# Mutating a nanobody against ribosome hibernation promoting factor

Target, ribosome hibernation promoting factor from a Verrucomicrobiales bacterium: MKLVLSTHKVTLSSALKSHVRHCIEKLDHQETHALKAFVNLERDHTGGSDRKYACTMKIALPGQNVVARDSESDLYAAIDLVTKKIQSQLRKRHNKFKAKNHKQAATAKRALRTMAA

Starting nanobody, numbered sequentially along the chain: QVQLVESGGGLVQAGGSLRLSCAASGNINDISIMGWYRQTPGSQRELVATIFGLNYGGAGNTNYVDSVKGRFTISGDNAKNTVYLQMSSLKPEDTAVYYCNLGQWDEETPERYDYWGQGTQVTVSS

Co-folded model of the target and the binder:
């Protein structure tokens, strides 16, 4: 999965970059037809201190993309929270297609991947 | 090229309610965030509320400034590219020009672009 990482008022350290890549690898394992990840990390001076950092994530799939955004006082916590939201959305999409085409369980899993075409 | 059209402002007595609307049109992508800011003379624009997500009304995808929590609710209608700000228990200190905002990212450059409405006046009398 190709990663585009964008930052605003956030220093992009090697540790931060590695953490984002680790999160993206978990998503890549969960969704084998994911094409591209877009991740934006930003510091928001206008919010309160408990919402200082925001993460926005998009996973490009054939068909309908999956997106999430959240804010936390800690940047790594924001990344982890958004990653979990994306994982939950991927599970819900998988379960909906399983329920719709349960006779074709393997095809349902492949249909989720090819619906990403 | 995004256009934002605000409506719903006006004069209301303390304790009253108003509902602001902001309709967005143009080139809007799926990683856009919409919200409301407010400004009084001599001050910077202050964040009021934002909404992000699949339906512009997802509870986990909203954010509020502390001074409006429990009184204001942001929601959205994805089909109309429209967000609403339901304002309740209004106070004189809520008097301001309210601006709709849309921020979105160009995935290629990648840069964030912000678009603003012209503002709508909300006046809360005591």
């Amino acid at each position: 999965m190709k990663l585009v990482l964008s930052t605003h008022k956030v220093t992009l350290s090697s540790a931060l970059k590695s953490h984002v890549r680790h999160c993206i690898e978990k998503l890549d394992h969960q969704e084998t037809h994911a094409l591209k990840a877009f991740v934006n990390l930003e510091r928001d001076h206008t919010g309160g201190s408990d919402r200082k950092y925001a993460c926005t994530m998009k996973i490009a799939l054939p068909g309908q993309n999956v997106v999430a955004r959240d804010s936390e006082s800690d940047l790594y916590a924001a990344i982890d929270l958004v990653t979990k939201k994306i994982q939950s959305q991927l599970r819900k999409r998988h379960n909906k297609f399983k329920a719709k085409n349960h006779k074709q369980a393997a095809t349902a899993k492949r249909a989720l991947r090819t619906m990403a075409a | 090229q995004v256009q934002l059209v605000e409506s719903g402002g006006g004069l209301v007595q303390a304790g009253g309610s108003l509902r602001l609307s902001c309709a967005a049109s143009g080139n809007i992508n799926d990683i856009s965030i919409m919200g409301w800011y407010r400004q009084t003379p001599g001050s910077q624009r202050e964040l009021v509320a934002t909404i992000f997500g699949l339906n512009y009304g997802g509870a986990g995808n909203t954010n509020y400034v502390d001074s409006v929590k429990g009184r204001f609710t942001i929601s959205g209608d994805n089909a109309k590219n429209t967000v609403y700000l339901q304002m309740s228990s209004l106070k004189p200190e809520d008097t301001a020009v309210y601006y709709c905002n849309l921020g979105q990212w160009d995935e290629e450059t990648p840069e964030r672009y912000d678009y603003w409405g012209q503002g709508t006046q909300v006046t809360v009398s005591s």

Every structure here, and every gain, loss or lack of change, is computed rather than measured.

1. The first mutant carries L54G and Y56T in CDR2, where neither Leu54 nor Tyr56 keeps hold of the target. If the binder is given this pair, it is predicted to bind better, and both mutations are carried forward. Gly54 only grazes target Val67 and Thr56 makes no lasting contact, so the contacts do not explain the gain.

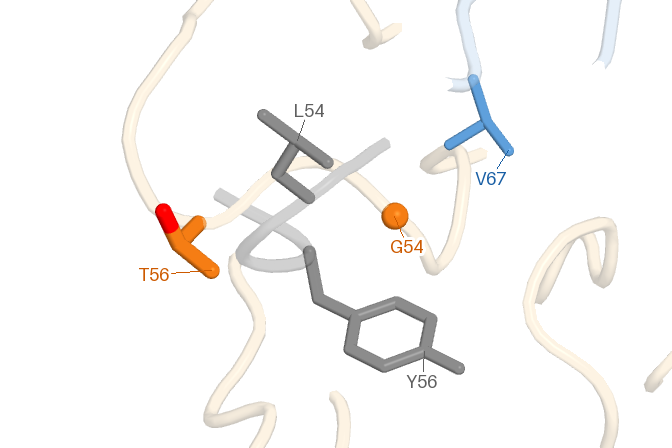
L54G and Y56T near target Val67, with the old binder laid onto the new pose, old side chains in gray, new ones in orange and target residues in blue. Here and below, any dashes link polar atoms that lie close in one sampled model; the text counts only contacts that most of the models share.

2. Next come I33L in CDR1, T56A in CDR2 and G103V in CDR3. Ile33 rests on target Arg69, while the other two have no steady partner. Per the model, binding moves upward, and this mutant becomes the best design so far. Leu33 still meets Arg69, and Ala56 and Val103 find no stable contact. The pose shifts, bringing binder Arg112 against target His8 and breaking the backbone hydrogen bond from binder Pro110 to target Ser6. The new seating may account for the gain, but no single mutation can be credited.

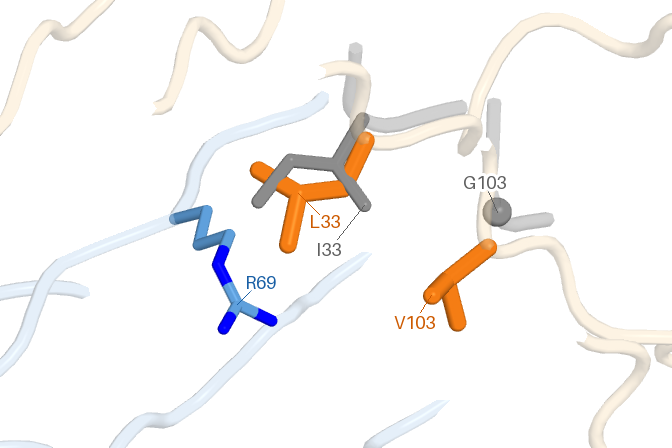
I33L and G103V, shown with target Arg69.

3. E107T and R112E alter two CDR3 charges. Glu107 lies against target Phe38 and forms a salt bridge with Lys58, while Arg112 touches target His8 and bridges to Glu42. The pair is worth a look, because it greatly impairs predicted binding, and it is dropped. Thr107 keeps the packing without the bridge, and Glu112 puts a negative charge beside Glu42. The binder shifts, and its Asp30, Ile31 and Trp105 lose some packing. Lost attraction and added repulsion probably both contribute.

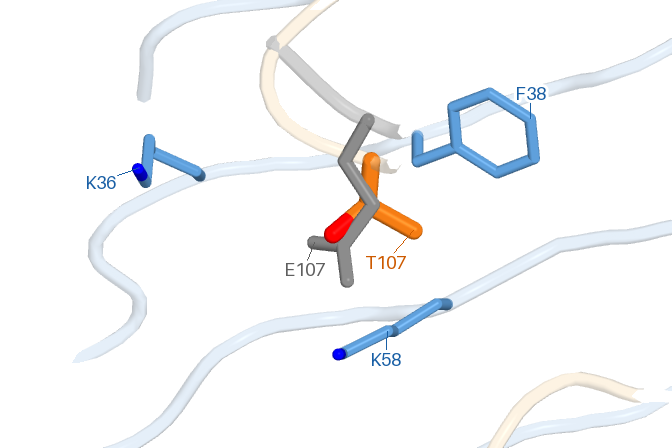
E107T beside target Lys36, Phe38 and Lys58.

4. This mutant combines D30S in CDR1 with P110D in CDR3. Asp30 makes a salt bridge to target Lys58 and a hydrogen bond to Asn65, and Pro110 sits on target Val4 and Ser6. Within the binder, these changes sharply decrease predicted affinity, so neither is kept. No reliable pose emerges. Serine cannot supply the salt bridge, and aspartate may be a poor neighbor for nonpolar Val4.

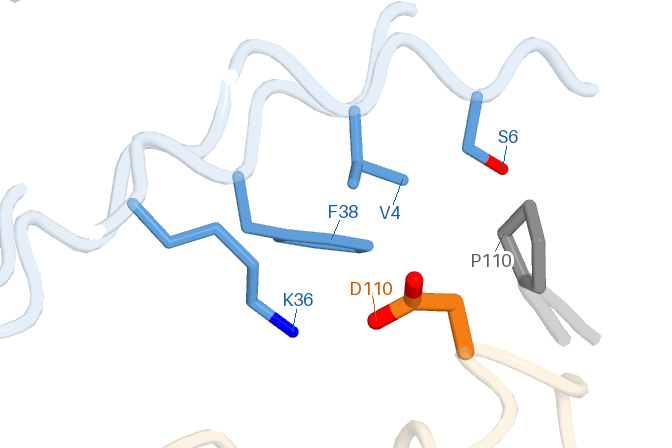
P110D with target Val4, Ser6, Lys36 and Phe38.

5. P110D now comes with R112E, replacing the proline on target Val4 and Ser6 and the arginine at target His8 and Glu42. Predicted outcome: a large loss of affinity, leaving the best design so far unchanged. The binder's placement is uncertain. Adding two acids to a loop that lay near Glu42 plausibly turns attraction into repulsion.

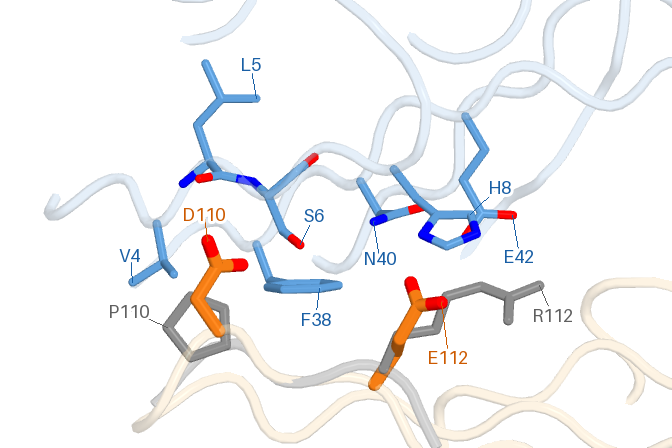
P110D and R112E laid onto the earlier pose, with target residues including Val4, Ser6, His8 and Glu42.

6. E107K and R112G replace the binder's salt-bridge partners for target Lys58 and Glu42, respectively. Given these mutations, the binder is expected to bind far worse, and they are discarded. There is no dependable structure to inspect, but Lys107 would likely repel Lys58, and glycine has no side chain to offer Glu42.

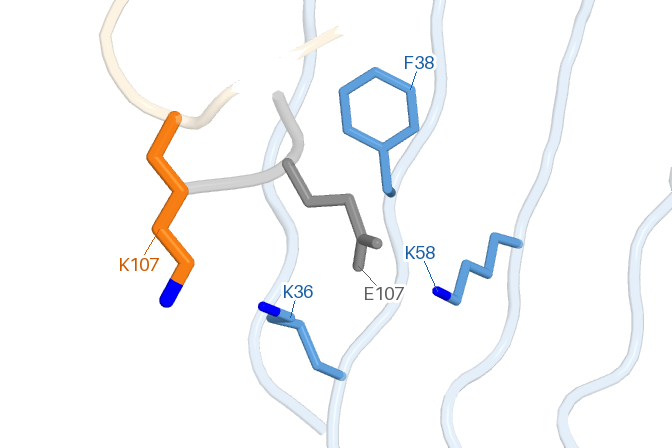
E107K on the earlier pose, near target Lys36, Phe38 and Lys58.

7. D30E, L33S and F52G span CDR1 and CDR2. Asp30 engages target Lys58 and Asn65, Leu33 touches target Arg69, and Phe52 covers target Thr56, Val67, Ala68 and Arg69. Modelled binding moves steeply downward relative to the best design so far, which stands. No convincing pose is found. Removing the ring and the leucine probably strips packing from the target's strands, though the longer acid at position 30 could also matter.

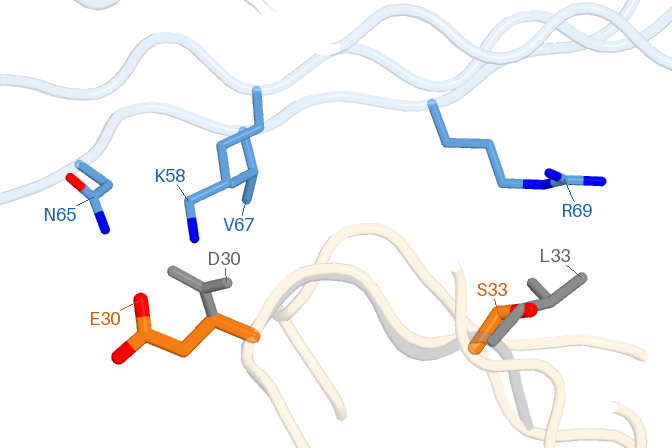
D30E and L33S on the earlier pose, with target Lys58, Asn65, Val67 and Arg69.

8. E107P and R112E replace the glutamate facing target Phe38 and Lys58 and the arginine facing target His8 and Glu42. This mutant is notable because it severely impairs computed binding, and it is set aside. Its pose is unresolved. Neither original salt bridge could form, and proline may also restrict the loop's shape.

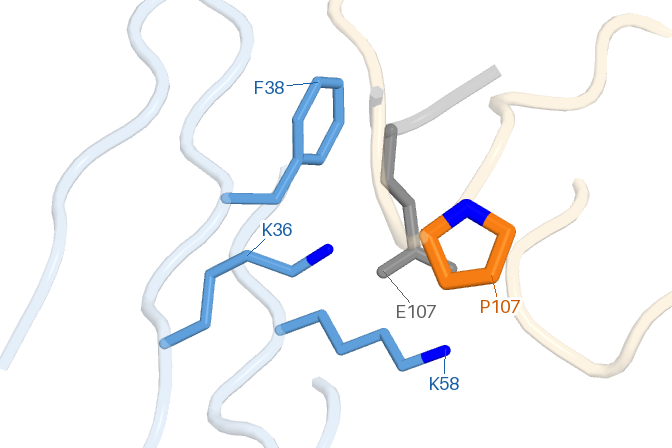
E107P overlaid on the earlier pose, beside target Lys36, Phe38 and Lys58.

9. The next mutations are D30Q, I31V and R112K. Asp30 holds target Lys58 and Asn65, Ile31 nestles among target Phe38, Lys58 and Val67, and Arg112 meets target His8 and Glu42. Together the changes greatly decrease predicted affinity and are not kept. Gln30 retains only the hydrogen bond to Asn65, Val31 no longer reaches Val67, and Lys112 bridges to Glu42 but leaves His8. The pose shifts, costing binder Trp105, Glu107 and Pro110 some packing. Preserving the charge at position 112 apparently cannot offset the lost bridge and looser fit.

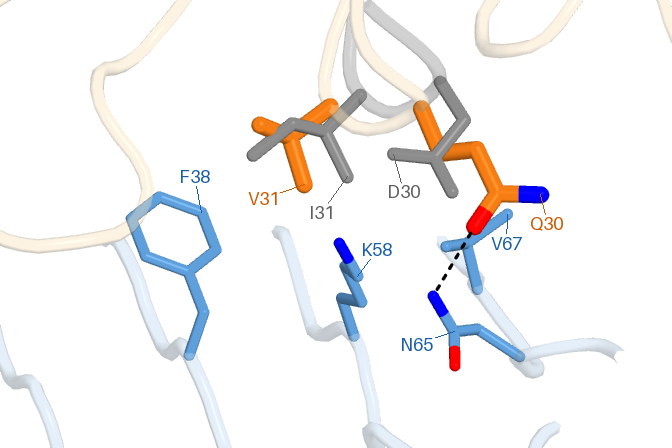
D30Q and I31V with target Phe38, Lys58, Asn65 and Val67.

10. E108D and P110G both fall in CDR3, where Glu108 just brushes target Lys36 and Pro110 lies on target Val4 and Ser6. Predicted outcome: a gain of affinity, making this the best design so far. Asp108 forms a salt bridge with Lys36, which binder Glu107 now also reaches. Gly110 gives up the proline's packing but restores the backbone hydrogen bond to Ser6. A more flexible loop may help the acids settle around Lys36, although neither mutation is tested alone.

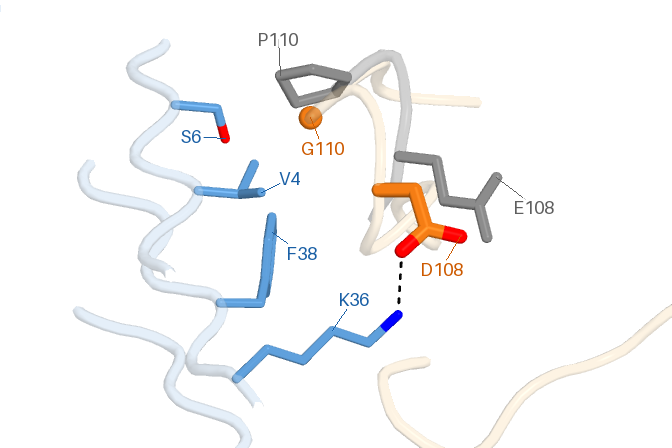
E108D and P110G near target Val4, Ser6, Lys36 and Phe38.

11. D108I replaces the acid paired with target Lys36, and R112Y replaces the arginine at target His8 and Glu42. If the binder takes both, it is predicted to bind much worse, so neither goes forward. The model cannot place it with confidence. Both new side chains are uncharged, which points to the missing salt bridges as a likely cause.

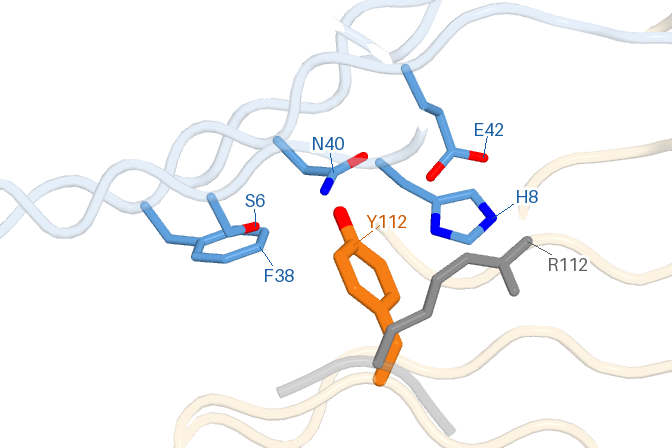
R112Y on the earlier pose, with target Ser6, His8, Phe38, Asn40 and Glu42.

12. This mutant has E107V and R112E. Glu107 bridges target Lys36 and Lys58 while resting on Phe38, and Arg112 contacts target His8 and Glu42. Per the model, binding moves downward, and the best design so far stays. Val107 keeps only Phe38, and Glu112 sits close to the like-charged Glu42. Nonpolar contact seems unable to make up for the lost charge pairs. The contacts do not show why the drop is milder than in mutant 3.

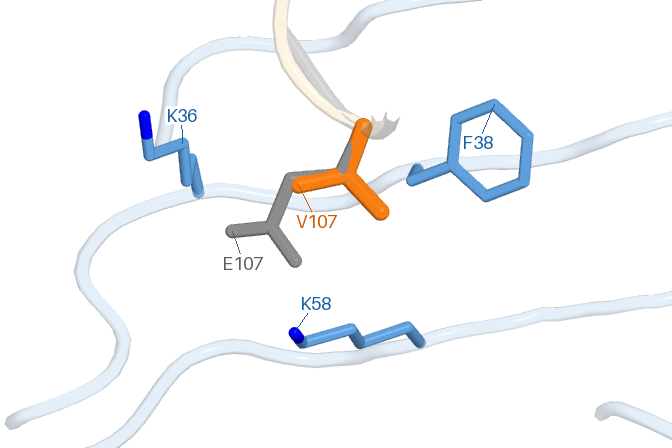
E107V among target Lys36, Phe38 and Lys58.

13. G110T and R112Y change the glycine hydrogen-bonded to target Ser6 and the arginine on target His8 and Glu42. These changes strongly decrease the binder's computed affinity and are dropped. No trustworthy pose results. As in mutant 11, tyrosine cannot form a salt bridge with Glu42, and branched threonine may also hinder the backbone's approach to Ser6.

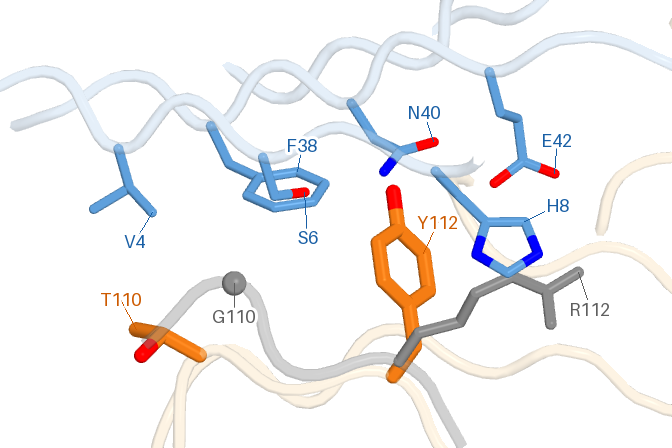
G110T and R112Y on the earlier pose, with target residues including Val4, Ser6, His8 and Glu42.

14. L33I restores the starting residue where Leu33 touches target Arg69, and E107D shortens the acid at target Lys36, Phe38 and Lys58. The pair is worth a look, because it leaves predicted binding about the same, and the best design so far is retained. Ile33 and Asp107 keep their predecessors' contacts, and binder Asn63 gains a hydrogen bond to target Arg51. This suggests that charge matters more than length at position 107.

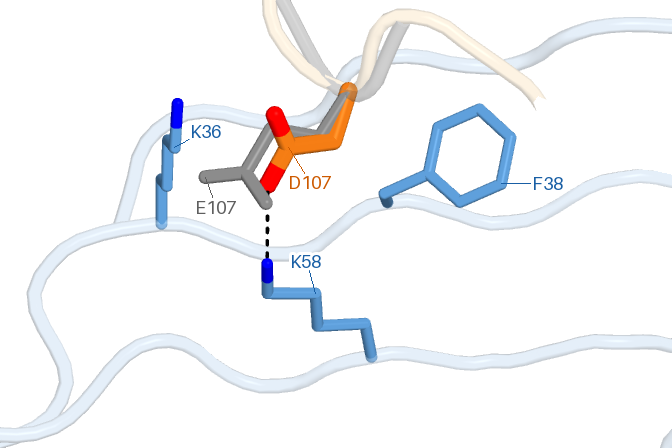
E107D facing target Lys36, Phe38 and Lys58.

15. F52W enlarges the ring lying over target Thr56, Val67, Ala68 and Arg69, and E107W replaces the acid at target Lys36, Phe38 and Lys58. Predicted outcome: a loss of affinity, so the mutant is not adopted. Trp52 covers the same residues as before. Trp107 presses against target Lys36, Phe38, Lys58 and Ala60 without salt bridges, and binder Ile31 loses target Val67. Broader packing probably fails to replace the charge attraction, though Trp52 may share the cost.

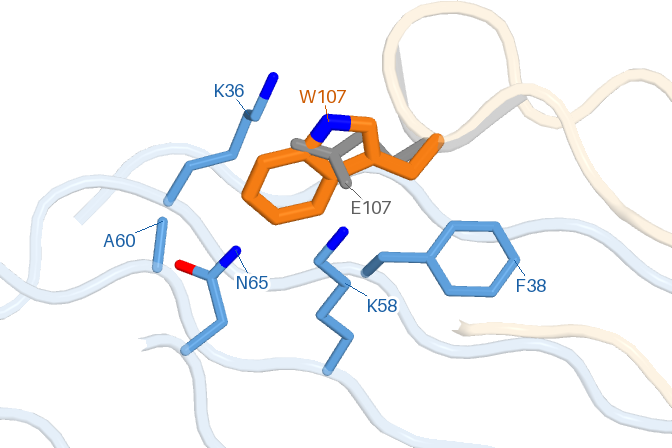
E107W with target Lys36, Phe38, Lys58, Ala60 and Asn65.

The best design overall is mutant 10, which is predicted to bind far better than the start. It carries I33L, L54G, Y56A, G103V, E108D and P110G.

Final sequence: QVQLVESGGGLVQAGGSLRLSCAASGNINDISLMGWYRQTPGSQRELVATIFGGNAGGAGNTNYVDSVKGRFTISGDNAKNTVYLQMSSLKPEDTAVYYCNLVQWDEDTGERYDYWGQGTQVTVSS

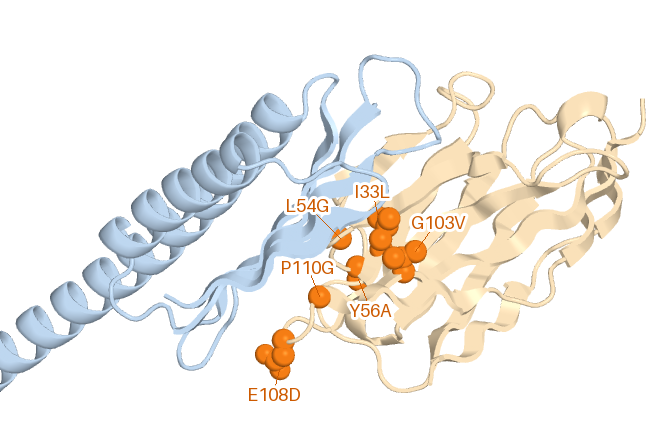
The whole final complex, with the target in pale blue, the binder in pale orange and side chains that differ from the start as orange spheres.

The predictions favor a binder that matches the charges on the target's strands and packs closely between them. That means Asp30 for target Lys58, glutamate or aspartate at 107 for target Lys36 and Lys58, Asp108 for target Lys36, and Arg112 for target Glu42 and His8. Every mutant that replaces Arg112 fares worse, although each also carries another mutation.

For packing, the favored design places Ile31 against target Phe38 and Val67, leucine or isoleucine at 33 against target Arg69, and Phe52 across target Thr56 and Val67 to Arg69. Binder Trp105 lies on target Phe38 and Asn40 but is never varied. Glycine at 110, in company with Asp108, suits the backbone hydrogen bond to target Ser6.

The predictions disfavor combinations that put an acid beside target Glu42, neutralize or reverse the acids facing the target's lysines, shrink the nonpolar residues at binder positions 31, 33 and 52, or trade a salt bridge for bulk.